The target was the Thoeris anti-defense 2-like domain-containing protein.

Target sequence: MDYSFALHALQLGHAVARIDWDGDGLLQLQLPDEDSKMTLPYVYITTANGERVPWSPSQADLLADDWYTIDLPLAPF

Starting antibody Fv, with heavy (H:) and light (L:) chains each numbered sequentially: VH: QITLKESGPTLVKPTQTLTLTCTFSGFSFTSSYLAISWIRQPPGKALEWLASIWANDEKLYNPSLKSRLTVTKDTSKNQVVLTMTNMDPVDTATYYCARNIKYGFLYWGQGTLVTVSS VL: DIQMTQSPSSLSTSVGDRVTITCRASQDVNDYLAWYQQKPGKAPKLLIYDASFLISGVASRFSGSGSGTDFTFTISSLQPEDVATYFCQQGSGNSVTFGQGTKLEIK

The two are predicted to dock like this:
């Protein structure tokens, strides 16, 4: 799937990743609440080590067609 | 480059326990959405899913076989281990390990043929 | 337990022909359906996931459609290298089930 699909999925509350990331990365959209330090929505990546980092697409990410959605919480198959 | 490889005995006798090891490389088995699965294929027959284990140690088993199956992992060795008890000649198959993309299996090992005979 | 029924079980056709294979689930699997190609002595190759999404690097003549219980896999113009067994797989719920396969041959 392309990046436009991935961005739409994020806005619907799904997580997304790229096949090329080889399991090292997961994007989610953070919507702020009363306890949030950031007052605007932002996209973040969760790395394989569990670190949550604000994320911006590279040119490769924008043009990629290997995006897919991940259901959270993780369902059994 | 992601690789998976199955290892273990190629010949077992009926009633014995089969232990297979999947050794993988090219990714960290730490992201909670990753699973490694065992799938078998009897010669000339359909694929049959056996078990899956997630990086967070959640497990699923094929309900028809779950009393015979145990799946475990050792993340320090990049290994997943399948144990299948009470082997029978009908269990003769090629056994694969695979890693998922969502609900599909993108990366497969080469498979190992296990023959069950007396 | 979700059963996957594939049709036809075998198919023989000519290079350049359109090939259609169907898969029916015994229960609603949404779009959580994959299609595989397998050649003799090889591991399966994933072609399509989520019913319609082509894996990067897979030829564009392969396509998938459907949702719920009825799914279709299509090769728009059969090539000699497409001789293989093709099968579907569902991953909805608490189990994984594969179709029995369709053996594709060239006349």
């Amino acid at each position: 799937m392309d990046y436009s699909f991935a961005l739409h999925a994020l806005q619907l509350g799904h997580a997304v990743a790229r096949i090329d990331w080889d399991g090292d990365g997961l994007l989610q959209l953070q919507l702020p609440d009363e306890d949030s330090k950031m007052t605007l929505p932002y996209v973040y990546i969760t790395t394989a080590n569990g670190e949550r980092v604000p994320w911006s697409p590279s040119q490769a990410d924008l043009l990629a067609d290997d995006w897919y959605t991940i259901d959270l919480p993780l369902a059994p198959f | 480059q992601i690789t998976l490889k199955e290892s273990g005995p190629t010949l077992v006798k009926p009633t014995q326990t089969l232990t297979l090891t999947c050794t993988f490389s090219g990714f960290s088995f730490t992201s909670s959405y990753l699973a490694i699965s065992w799938i078998r294929q009897p010669p000339g027959k359909a694929l049959e899913w056996l078990a899956s284990i997630w990086a967070n140690d959640e497990k699923l088993y094929n309900p028809s076989l779950k009393s015979r199956l145990t799946v475990t992992k050792d993340t320090s060795k990049n290994q997943v281990v399948l144990t299948m008890t009470n082997m029978d000649p009908v269990d003769t198959a090629t056994y694969y390990c695979a890693r998922n993309i969502k609900y599909g299996f993108l990366y497969w090992g080469q498979g190992t043929l296990v023959t069950v005979s007396s | 337990d979700i059963q996957m029924t594939q049709s036809p079980s075998s198919l023989s056709t000519s290079v350049g022909d359109r090939v259609t294979i169907t898969c029916r689930a015994s229960q609603d699997v949404n779009d959580y359906l994959a299609w595989y190609q397998q050649k003799p002595g090889k591991a399966p190759k994933l072609l399509i996931y989520d019913a319609s999404f082509l894996i990067s690097g897979v030829a564009s003549r392969f396509s998938g459609s459907g949702s719920g219980t009825d799914f279709t896999f299509t090769i728009s113009s059969l090539q000699p290298e497409d001789v293989a067994t093709y099968f579907c797989q569902q991953g909805s719920g608490n189990s994984v089930t594969f179709g029995q396969g369709t053996k594709l041959e060239i006349k």

All structures and effects on binding were computed predictions, not measurements.

The first mutant carried H:Arg99→Thr in CDR-H3. The starting design could not be placed reliably on the target, so the arginine's contacts were unknown. Replacing its long, charged side chain with a short polar one was predicted to impair binding. The mutant's placement was also uncertain, leaving the result unexplained, and the start remained the running best.

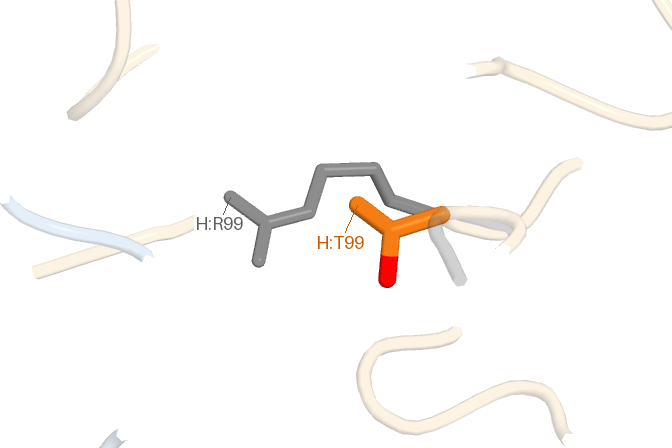
H:Arg99→Thr, with the old binder laid onto the new pose; old side chains are gray, new ones orange and target residues blue, though none is near enough to appear here. The close-ups each come from a single predicted structure, whose polar contacts are dashed; the text follows the consensus of the predictions, so the two can differ.

H:Ser28→Val/H:Tyr33→Ile put two β-branched, nonpolar residues into CDR-H1, at positions with no established partners. The pair was predicted to be damaging and was dropped. Without a dependable structure or separate mutants, neither mutation could be blamed alone.

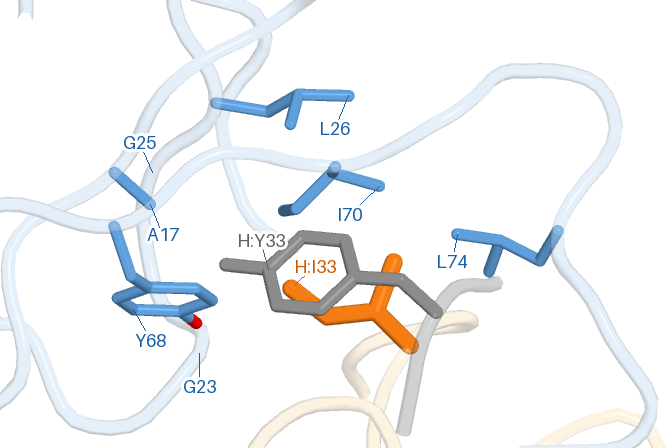
H:Tyr33→Ile among target residues including Gly23, Leu26, Ile70 and Leu74.

In H:Gly26→Tyr/L:Gly93→Asn, glycines of unknown contacts in CDR-H1 and CDR-L3 received side chains. Predicted binding was impaired relative to the start. The complex again remained undefined. Glycine permits backbone angles that other residues resist, so loop strain was a possible cause.

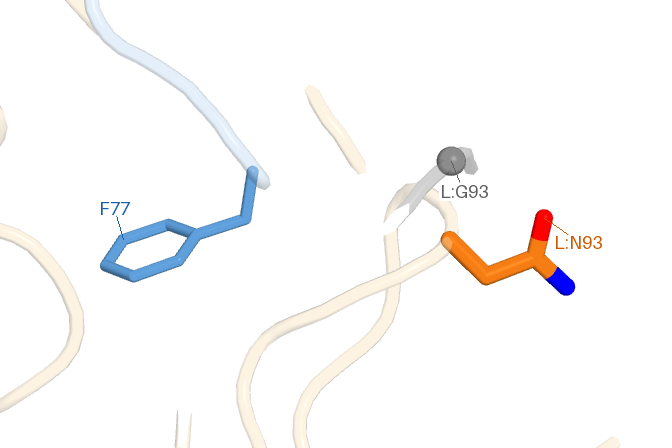
L:Gly93→Asn with target Phe77.

H:Leu60→Val shortened a hydrophobic side chain in CDR-H2, whose contacts were likewise unknown. This mutation was predicted to improve binding greatly, and the mutant became the running best. The antibody now took up a defined position, with H:Val60 against Pro76 and Phe77 at the target's C-terminus. The smaller residue may have made room for this tail while still offering it a nonpolar surface.

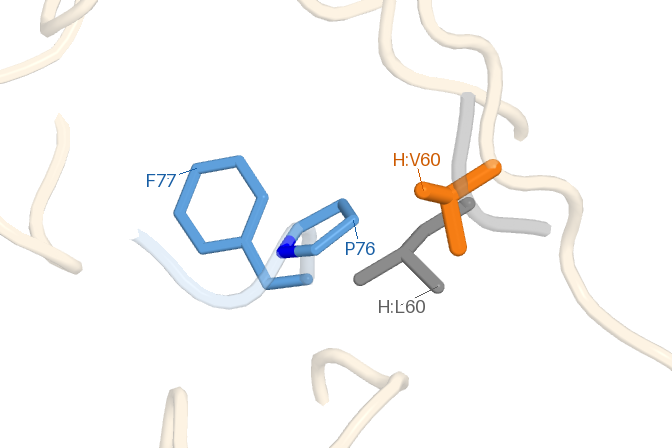
H:Leu60→Val with target Pro76 and Phe77.

On that background, H:Ser31→Leu replaced a CDR-H1 serine that hydrogen-bonded to the backbone of target Gly23. The exchange was predicted to be advantageous and was carried forward. The leucine lay against target Asp24, Gly25 and Thr47. Hydrogen bonds also appeared from the H:Ser28 backbone to target Asp24, from H:Arg99 to the backbone of target Asp22, and from H:Tyr103 to target Asp71, while H:Tyr33 lost its packing against target Gly25. By spanning two target loops, leucine probably helped settle the surrounding interface, outweighing the serine's lost bond.

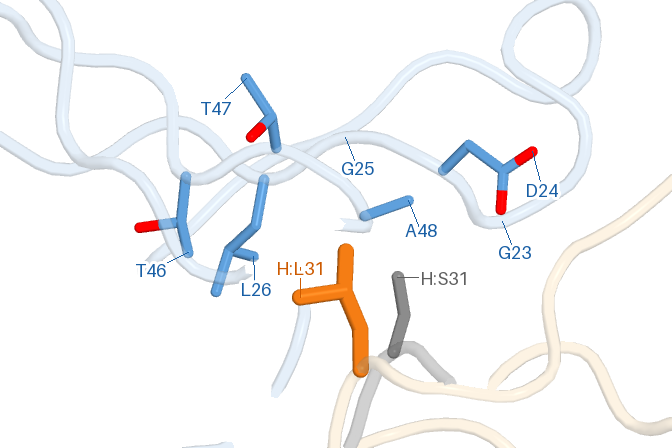
H:Ser31→Leu beside target Gly23 to Leu26 and Thr46 to Ala48.

H:Phe27→His/L:Asn94→Tyr altered two peripheral residues: the CDR-H1 phenylalanine grazed target Asp22 and Asp24, and the CDR-L3 asparagine just reached target Pro76 and Phe77. Together the mutations were predicted to be severely damaging, and neither was kept. The antibody could no longer be positioned with confidence. Tyrosine might have crowded the target's tail, or the more polar histidine might have unsettled CDR-H1, but their effects could not be separated.

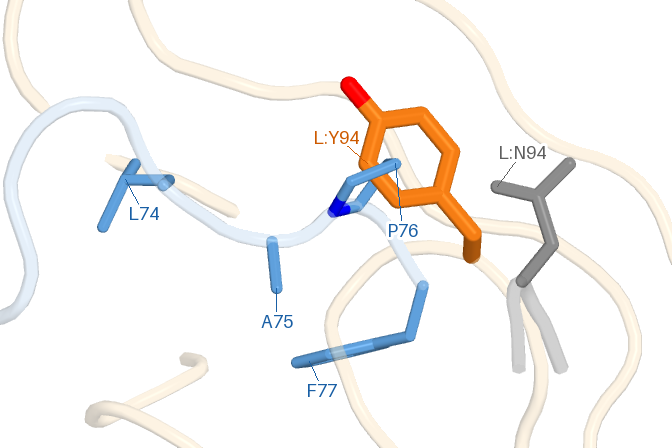
L:Asn94→Tyr laid onto the earlier design's pose, with target Leu74 to Phe77.

In CDR-H3, H:Ile101→Leu moved the branch point of a side chain that rested on Ile19 in a target helix and Tyr68 in a target strand. It was predicted to be tolerated, with essentially no change, so the running best kept isoleucine. Leucine touched the same partners, suggesting that this hydrophobic patch accepted either shape. The H:Tyr103 hydrogen bond to target Asp71 and the packing of L:Ser56 against target Asp66 disappeared at no evident cost.

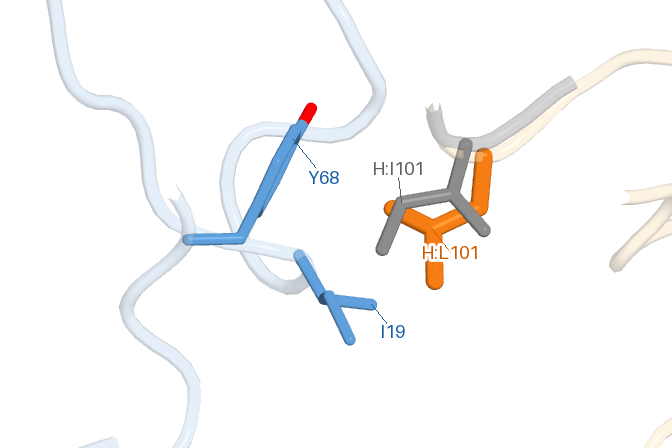
H:Ile101→Leu with target Ile19 and Tyr68.

H:Phe27→Tyr added a hydroxyl to the ring that skimmed target Asp22 and Asp24. The mutation was predicted to impair binding and was set aside. Tyrosine packed against target Asp22, and L:Asn94 gained a backbone-to-backbone hydrogen bond with target Phe77. However, Phe77 lost its hydrogen bond from H:Trp54 and its packing with H:Val60, and L:Ser56 parted from target Asp66. The local gain seemed to come at the price of a poorer hold on the target's tail.

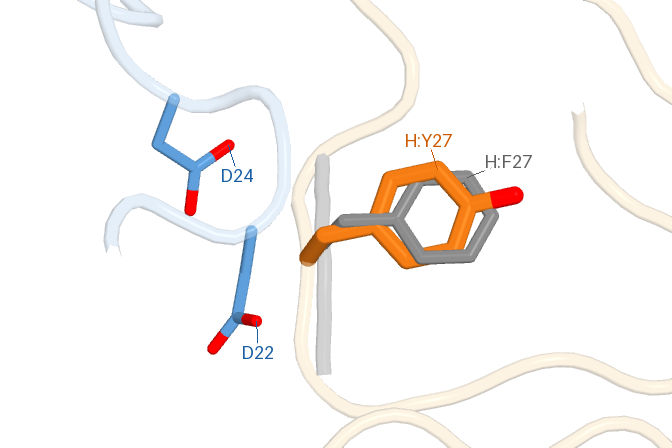
H:Phe27→Tyr with target Asp22 and Asp24.

H:Ser32→Ile enlarged a CDR-H1 residue that made only glancing contact with target Leu74. The predicted effect was damaging, and serine stayed. Isoleucine packed against target Leu72, so the contacts did not explain the result. A new hydrophobic contact was evidently no guarantee of improvement.

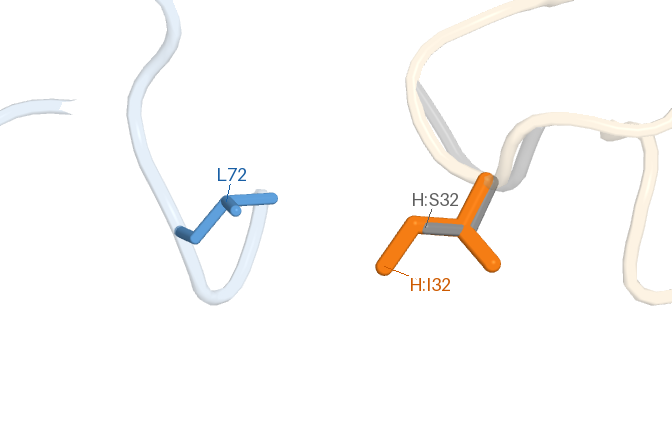
H:Ser32→Ile with target Leu72.

With H:Arg99→Gln, a shorter, neutral amide replaced the CDR-H3 arginine that hydrogen-bonded to the backbone of target Asp22. Binding was predicted to be greatly impaired, and the running best stood. No reliable complex emerged. Glutamine can also donate hydrogen bonds, so arginine's reach or its positive charge near an acidic target loop probably mattered, in keeping with the earlier threonine result.

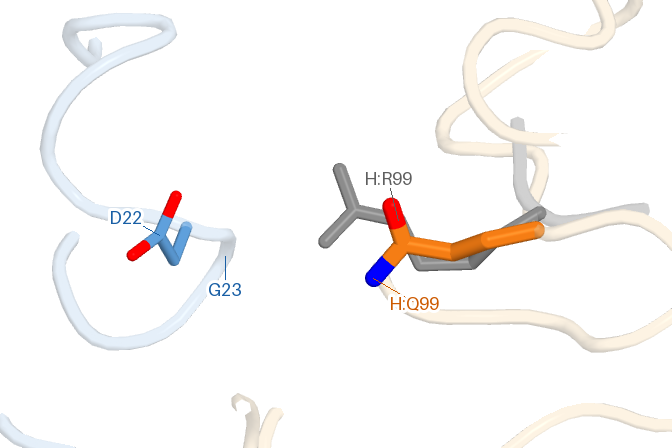
H:Arg99→Gln laid onto the earlier design's pose, with target Asp22 and Gly23.

H:Tyr33→Glu changed a CDR-H1 residue that nestled among target Gly23, Leu26, Ile70 and Leu74 and hydrogen-bonded to the backbone of target Gly25. This mutant was discarded, as the change was predicted to be highly damaging. Its contacts could not be assigned. The likely problem was the loss of a broad ring, together with the cost of stripping water from a carboxylate in a largely nonpolar site.

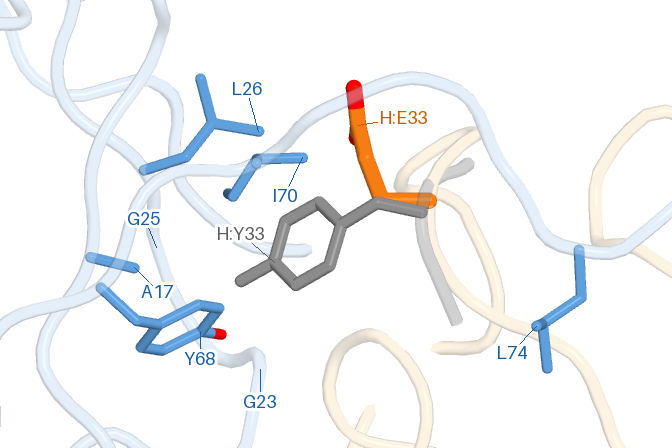
H:Tyr33→Glu among target residues including Gly23, Gly25, Leu26, Ile70 and Leu74.

In CDR-L2, L:Phe53→Val trimmed a side chain that leaned on target Met1. The mutation was predicted to be tolerated but brought no gain, and the running best was unchanged. Valine still reached Met1, suggesting that this contact did not need an aromatic ring.

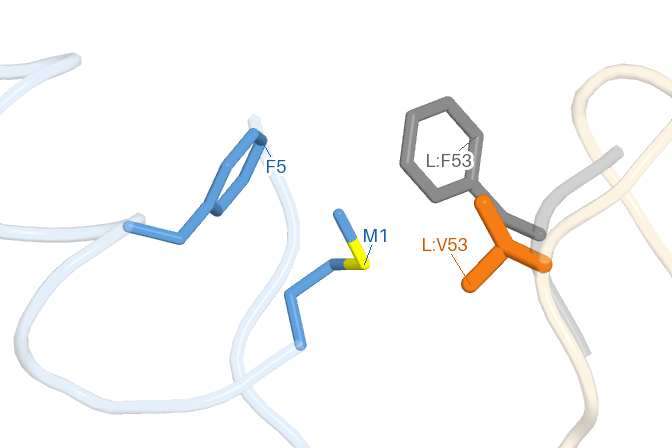
L:Phe53→Val with target Met1 and Phe5.

H:Ser28→Gly removed the side chain from a CDR-H1 residue whose backbone hydrogen-bonded to target Asp24. It was predicted to impair binding severely, so serine was retained. The mutant had no trustworthy placement. Glycine has the backbone atoms needed for the same bond, but its extra flexibility may have disordered the loop that presented them.

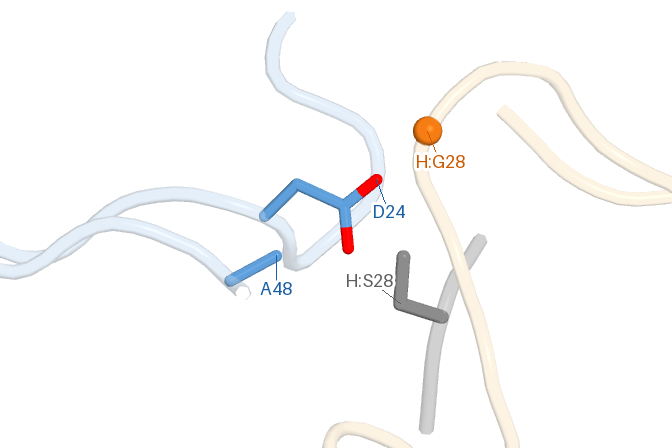
H:Ser28→Gly laid onto the earlier design's pose, with target Asp24 and Ala48.

H:Tyr33→Phe/H:Ile101→Leu revisited two positions. The tyrosine contacted target Gly23, Leu26, Ile70 and Leu74 and bonded to the Gly25 backbone, while the isoleucine covered target Ile19 and Tyr68. The combination was predicted to be advantageous, and both mutations entered the running best. Phenylalanine kept target Gly23, Leu26 and Ile70 but gave up Leu74 and the hydrogen bond. Leucine kept both of isoleucine's partners, and L:Ser56 lost its packing against target Asp66. Because H:Ile101→Leu alone had been neutral, the gain probably came from H:Tyr33→Phe, by itself or in concert with the leucine. Burying the hydroxyl may have cost more than its hydrogen bond returned.

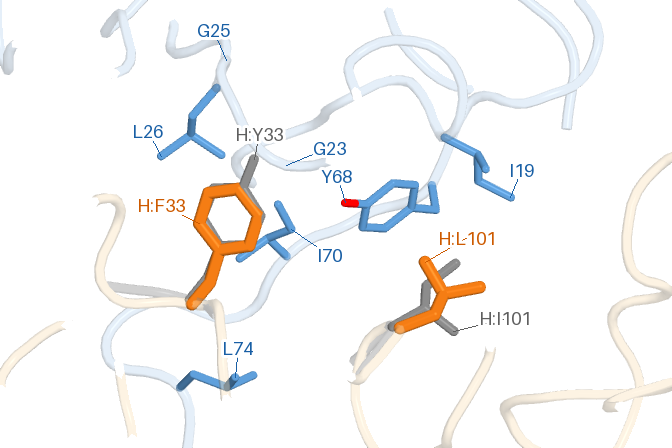
H:Tyr33→Phe/H:Ile101→Leu with target residues including Ile19, Gly23, Leu26, Tyr68 and Ile70.

H:Leu31→Ala/L:Asn30→Ser shortened both the CDR-H1 leucine lying on target Asp24, Gly25 and Thr47 and a CDR-L1 asparagine with no consistent target partner. A strongly damaging effect was predicted, and the pair was not adopted. The binding geometry became uncertain. Lost leucine packing was the more plausible cause, given the earlier comparison with serine there, although the light-chain mutation could not be excluded.

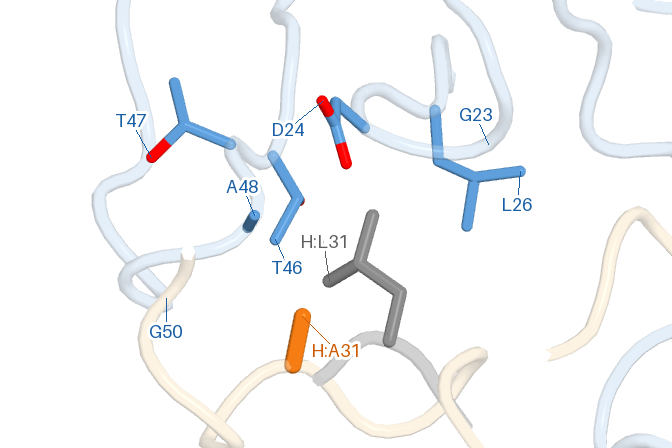
H:Leu31→Ala with target residues including Gly23, Asp24, Leu26 and Thr47.

H:Phe33→Ile/H:Tyr103→Arg replaced two aromatic residues, one in CDR-H1 against target Gly23, Leu26 and Ile70, the other in CDR-H3 against target Leu74 and Phe77. These mutations were predicted to impair binding greatly and were not kept. No credible arrangement of the complex remained. Isoleucine may have filled the ring's space poorly, and arginine would have brought charge to a hydrophobic surface; either or both could have been responsible.

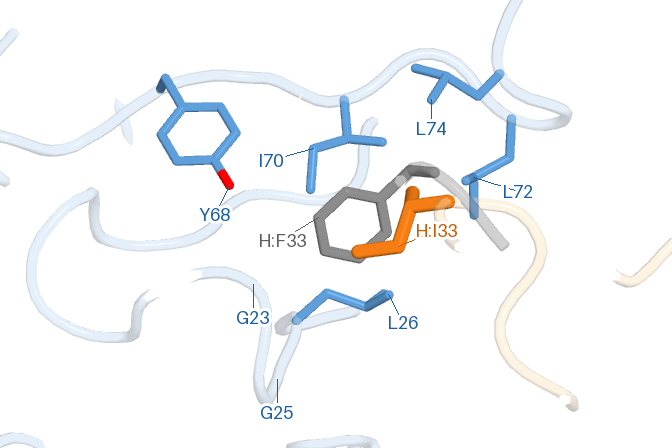
H:Phe33→Ile with target residues including Gly23, Leu26, Ile70 and Leu74.

The best design overall carried H:Ser31→Leu/H:Tyr33→Phe/H:Leu60→Val/H:Ile101→Leu. It was predicted to bind far better than the start, although confidence in its modelled interface was only moderate.

Final sequence: VH: QITLKESGPTLVKPTQTLTLTCTFSGFSFTLSFLAISWIRQPPGKALEWLASIWANDEKVYNPSLKSRLTVTKDTSKNQVVLTMTNMDPVDTATYYCARNLKYGFLYWGQGTLVTVSS VL: DIQMTQSPSSLSTSVGDRVTITCRASQDVNDYLAWYQQKPGKAPKLLIYDASFLISGVASRFSGSGSGTDFTFTISSLQPEDVATYFCQQGSGNSVTFGQGTKLEIK

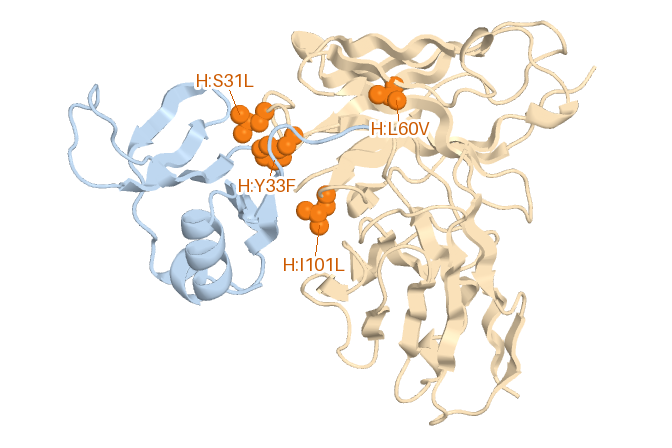
The whole final complex, with the target pale blue, the binder pale orange and the side chains that differ from the start as orange spheres.

Taken together, the predictions favored a binder that held three parts of the target, mostly through its heavy chain. At the target's C-terminus, Phe77 was surrounded by H:Trp49, H:Ser52, H:Trp54, H:Val60, H:Tyr103, H:Phe105 and L:Val96, with H:Trp54 also bonding to its backbone. This largely aromatic site favored compact valine over leucine at H:60. The patch formed by target Ile19 and Tyr68 accepted either leucine or isoleucine at H:101, while neighboring H:Lys102 hydrogen-bonded to target Thr69.

Along the target loop from Asp22 to Leu26, the predictions favored a sizeable aliphatic residue, leucine, at H:31, a plain aromatic ring at H:33, and the long, positive arginine at H:99. They also favored keeping H:Phe27, H:Ser28 and H:Ser32, whereas L:53 accepted a smaller hydrophobic residue. They argued against shortening or neutralizing H:Arg99, placing a negative charge at H:33, using glycine at H:28, and adding bulk at H:27 or H:32, even when that bulk made a new contact.